Student: How does a nanobody grip a patch of strands and loops where greasy side chains lie among charged ones? Burying the first kind pays, but taking water from the second costs energy. The target is an N-acetyltransferase from Pontibacter.

Its sequence is: MYSYLLEELSKAIGARLLVQFEYNGSIYVVEPHLVGHNHNHQDCLCAWLAERLKGADEKNRWHCFMLSDIRNLKLLDKRFSQHRPGYDPYDNSMSRIYYRI

The starting nanobody is: QVQLVESGGGLVQPGRSLRLSCAASGYTFKDDLKAWYRQAPGKQRELVASIFGDDVIVYADSVKGRFTISRDNGKNTVYLQMNSLKPEDTAVYYCNVADLSYWGQGTQVTVSS

Tutor: We can follow the mutations step by step, comparing each variant with the best design so far, called the reference. Every structure and outcome here is computed, with no experimental confirmation. Numbering runs sequentially along each chain and follows no antibody scheme.

Student: The first step makes V58→P in the binder's CDR2 and A98→R in CDR3. Does this variant improve predicted binding?

Tutor: Neither old residue has known contacts, because the starting design has no reliable placement on the target. The variant is a predicted regression and is also unplaced, so contacts cannot say why.

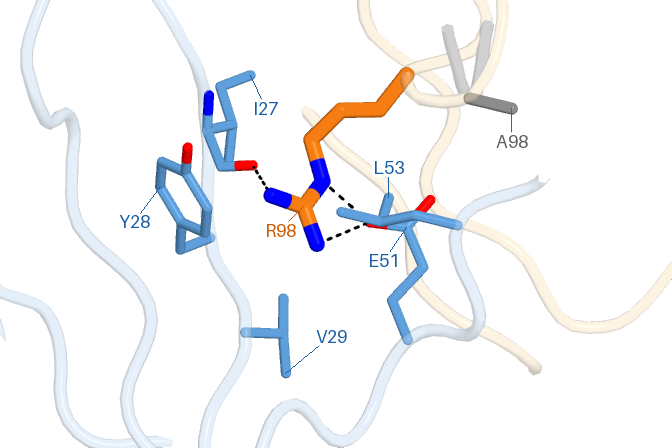
A98→R is shown near target I27, Y28, V29, E51 and L53, with the old binder overlaid on the new pose, the old side chain gray, the new one orange and target residues blue. The close-ups each come from a single predicted structure, whose polar contacts are dashed; the text follows the consensus of the predictions, so the two can differ.

Student: What does V58→F alone do to binding?

Tutor: It weakens predicted binding. Phenylalanine offers a larger nonpolar surface, but this nanobody still finds no dependable position.

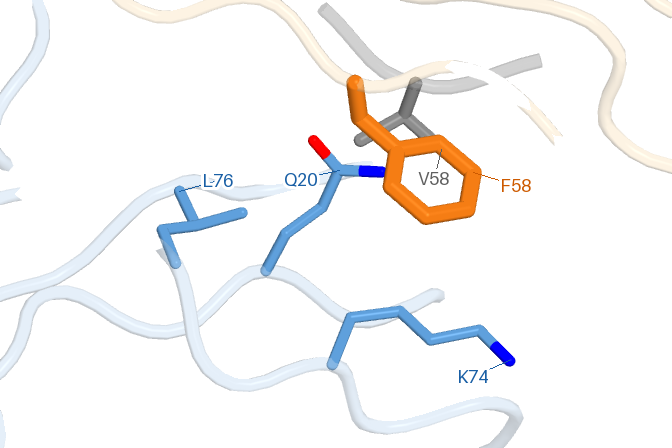
V58→F is shown with target Q20, K74 and L76.

Student: Is binding lower or higher after D32→L in CDR1 and S50→N in CDR2?

Tutor: Lower, by prediction. One mutation removes a charge and the other enlarges a polar side chain, but their effects cannot be separated, and the docking remains uncertain.

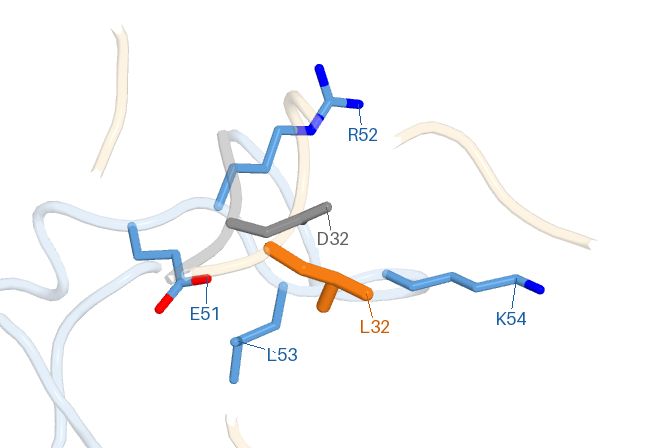
D32→L is overlaid near target E51, R52, L53 and K54.

Student: Is L33→F in CDR1, with V56→M in CDR2, an upgrade over the reference?

Tutor: No, it's a predicted downgrade. Both add hydrophobic bulk, without producing an interface clear enough to interpret.

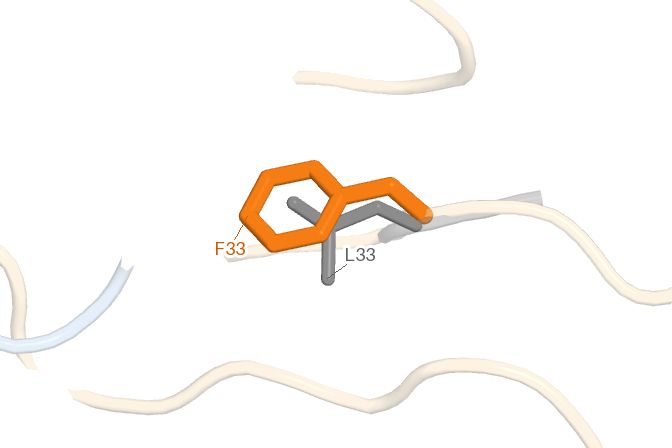
L33→F is shown in overlay, with no target residue near enough to draw.

Student: Does F52→Y in CDR2 represent an improvement?

Tutor: No, a computed regression. The ring gains only a hydroxyl, and with the complex unresolved, the cause is unclear.

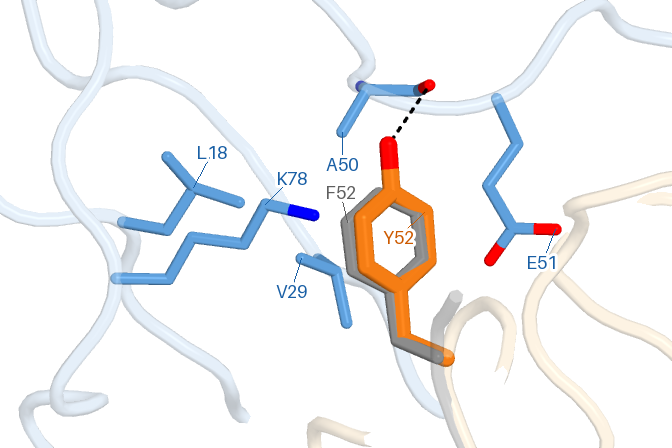
F52→Y is shown with target L18, V29, A50, E51 and K78.

Student: What do T28→K in CDR1 and L100→I in CDR3 do?

Tutor: Nothing notable; predicted binding holds about steady. The placement is still doubtful, and the starting design remains the reference.

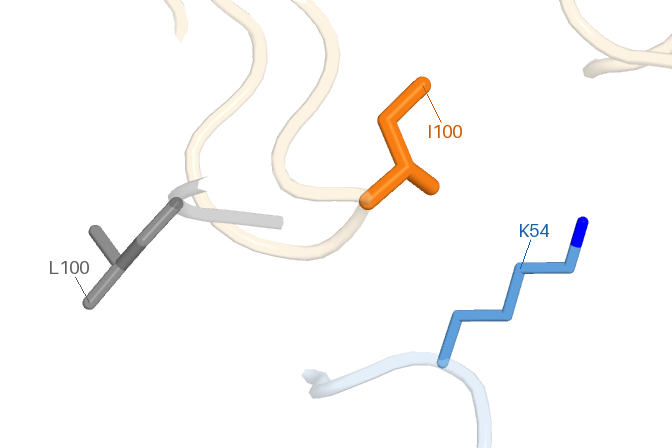
L100→I is overlaid near target K54.

Student: Is binding lower or higher after L33→R?

Tutor: It is expected to be lower. A long, charged side chain replaces a nonpolar one, but there are no trustworthy contacts to explain the loss.

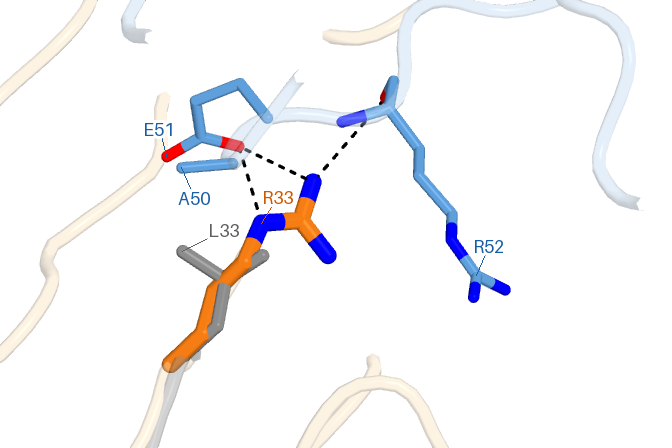
L33→R is overlaid near target A50, E51 and R52.

Student: Is Y27→T in CDR1 an upgrade?

Tutor: Yes, a predicted upgrade, and it becomes the reference. The nanobody now takes a well-defined position, where its T27 only grazes target K54. So faint a contact hardly explains the gain; perhaps removing the bulky ring lets the loop settle against the target.

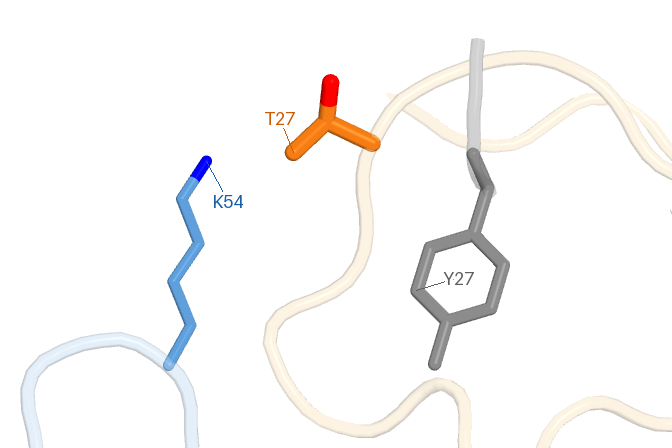
Y27→T is overlaid near target K54.

Student: In this reference, binder V56 rests against target L76 and K78. What does V56→S do?

Tutor: It greatly weakens predicted binding, and the defined placement is lost. Valine probably supplies nonpolar cover for the leucine and the lysine's hydrocarbon stem, which small, polar serine cannot.

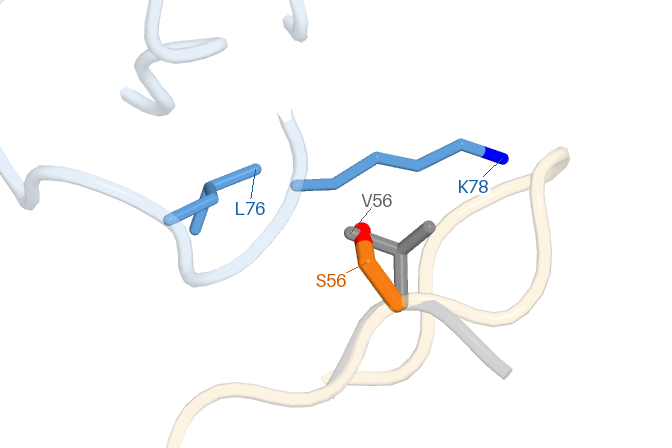
V56→S is overlaid near target L76 and K78.

Student: Next come L33→H and L100→V. Binder L33 touches target I27, while L100 lies against target E22, G25, S26 and I27 and shares a backbone hydrogen bond with G25. Is binding lower or higher?

Tutor: Far lower in the prediction, with no reliable docking. Histidine is more polar than leucine and valine is shorter, so both could spoil the cover over target I27, though either might account for the loss.

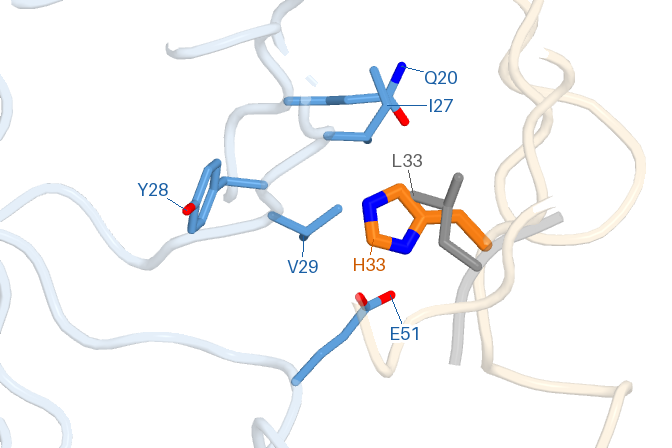
L33→H is shown with target Q20, I27, Y28, V29 and E51.

Student: V56→E changes the valine on target L76 and K78, and D99→K changes a CDR3 residue that just brushes target G25. Is the pair an upgrade?

Tutor: No, it's a large predicted downgrade, and the position becomes uncertain again. A nearby lysine might seem to invite glutamate, but the result, like serine's, fits a need for nonpolar contact at binder position 56. The charge reversal at 99 may also contribute.

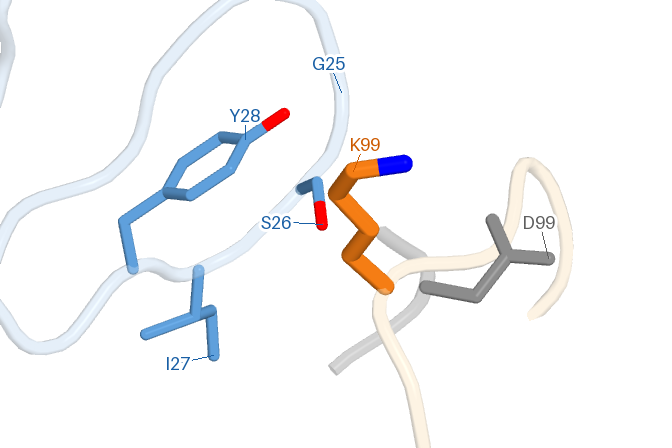
D99→K is overlaid near target G25, S26, I27 and Y28.

Student: Binder D31, in CDR1, has no stable partner, and F52 leans on target V29, A50 and E51. Do D31→Q and F52→L improve binding?

Tutor: Yes, a predicted improvement, and both are carried forward. Q31 has no stable partner either, while L52 keeps target V29 and E51. Binder D55 gains a salt bridge to target K78, although binder V56 leaves target L76 and binder A98 loses its backbone hydrogen bond with target I27. The smaller leucine may let CDR2 shift to pair those charges, but neither mutation is tested alone.

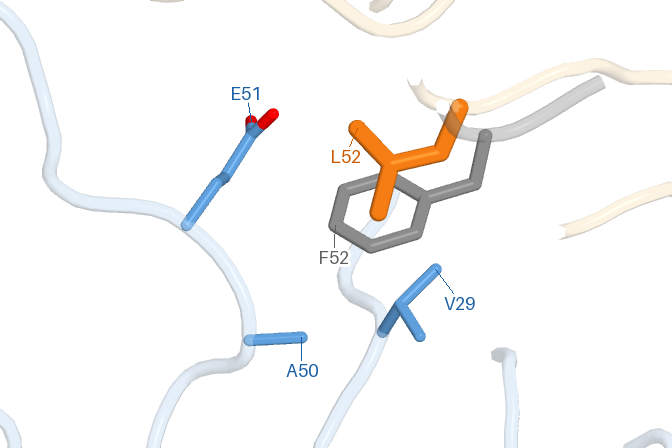
F52→L is shown with target V29, A50 and E51.

Student: The backbone of binder A98 now hydrogen-bonds to target S26. What does A98→P do?

Tutor: It weakens modelled binding. Proline only skims target I27 and E51. Binder L33 and L47 gain some packing, but framework Y37 loses its hydrogen bond to target E22 and its contact with I27, and binder L100 also leaves E22. Proline restricts the backbone and lacks an amide hydrogen, which probably suits this approach to a target strand poorly.

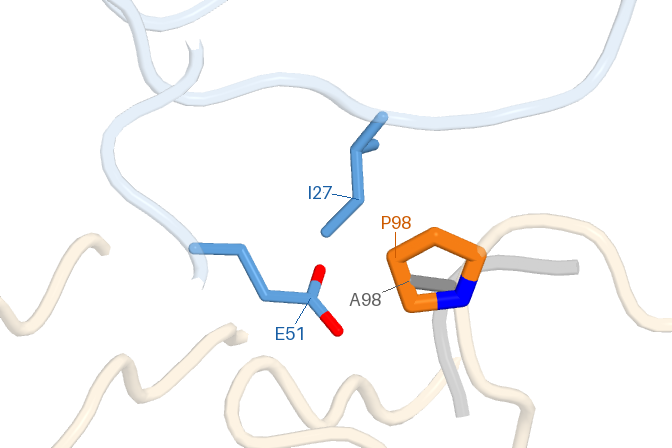
A98→P is overlaid near target I27 and E51.

Student: Binder S50 hydrogen-bonds to target Q20. Is binding lower or higher after S50→N alone?

Tutor: Much lower, as computed. Asparagine keeps that bond, yet those from binder Y37 to target E22 and from binder A98 to target S26 disappear. The larger side chain may nudge the whole binder out of place, so preserving a local bond is no guarantee.

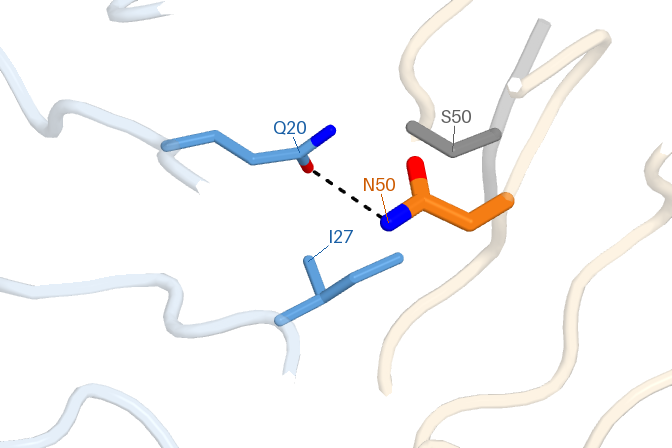
S50→N is shown with target Q20 and I27.

Student: Is S50→E, replacing the same partner of target Q20, an upgrade?

Tutor: No, a steep predicted downgrade, leaving no dependable placement. Taken with asparagine, it suggests there is little room here, and burying a charge could add to the cost.

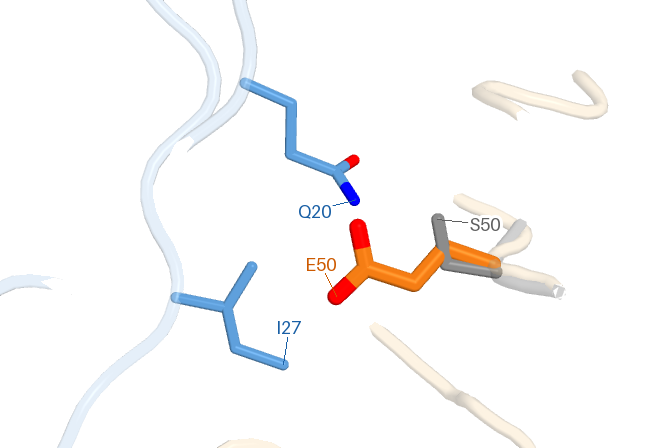
S50→E is overlaid near target Q20 and I27.

Student: Binder L33 contacts target I27, and V58 contacts target K74 and L76. Does L33→I with V58→F represent an improvement?

Tutor: Yes, a large predicted improvement, and both join the reference. I33 reaches target Y28 as well as I27, F58 lies on target K74 and L76, and binder K30 gains a backbone hydrogen bond with target K54. Isoleucine's branching may fit the strand better, and the ring may cover more nonpolar surface. V58→F alone fares worse in the starting design, so either its effect depends on context or L33→I outweighs it.

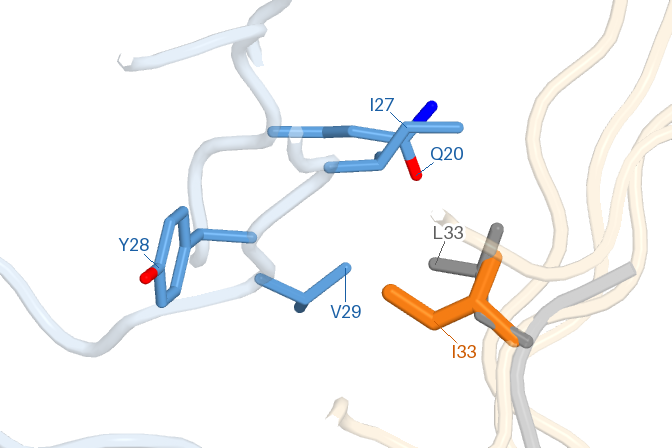
L33→I is shown with target Q20, I27, Y28 and V29.

Student: Which design comes out best overall?

Tutor: This one, carrying Y27→T, D31→Q, L33→I, F52→L and V58→F. It is predicted to bind far better than the start, with a confidently modelled interface.

Its sequence is: QVQLVESGGGLVQPGRSLRLSCAASGTTFKQDIKAWYRQAPGKQRELVASILGDDVIFYADSVKGRFTISRDNGKNTVYLQMNSLKPEDTAVYYCNVADLSYWGQGTQVTVSS

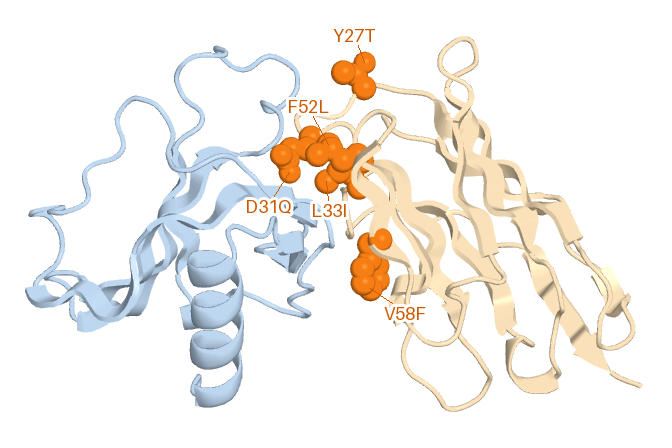
The final complex is shown with the target pale blue, the binder pale orange and side chains that differ from the start as orange spheres.

Student: So what does this target want from a binder?

Tutor: The predictions favor nonpolar cover in two areas. Binder I33, Y37 and L100 gather around target I27, with L52 on nearby target V29. Binder V56 covers target L18 and K78, while F58 covers target K74 and L76. That suggests aliphatic side chains at 33, 52, 56 and 100, with room for rings at 37 and 58.

Polar links complete the modelled interface. Binder D32 and D55 form salt bridges with target K54 and K78, respectively, and binder Y37 and S50 hydrogen-bond to target E22 and Q20. Binder Q31 now bonds to the target backbone at V29 and E51, while binder K30, A98 and L100 pair backbone to backbone with target K54, I27 and G25.

The predictions also favor a small serine at binder position 50 and threonine over tyrosine at 27. They disfavor proline at 98, larger side chains at 50 and polar ones at 56. Less certainly, since the evidence comes from paired mutations or unplaced designs, they also argue against aromatic or charged residues at 33.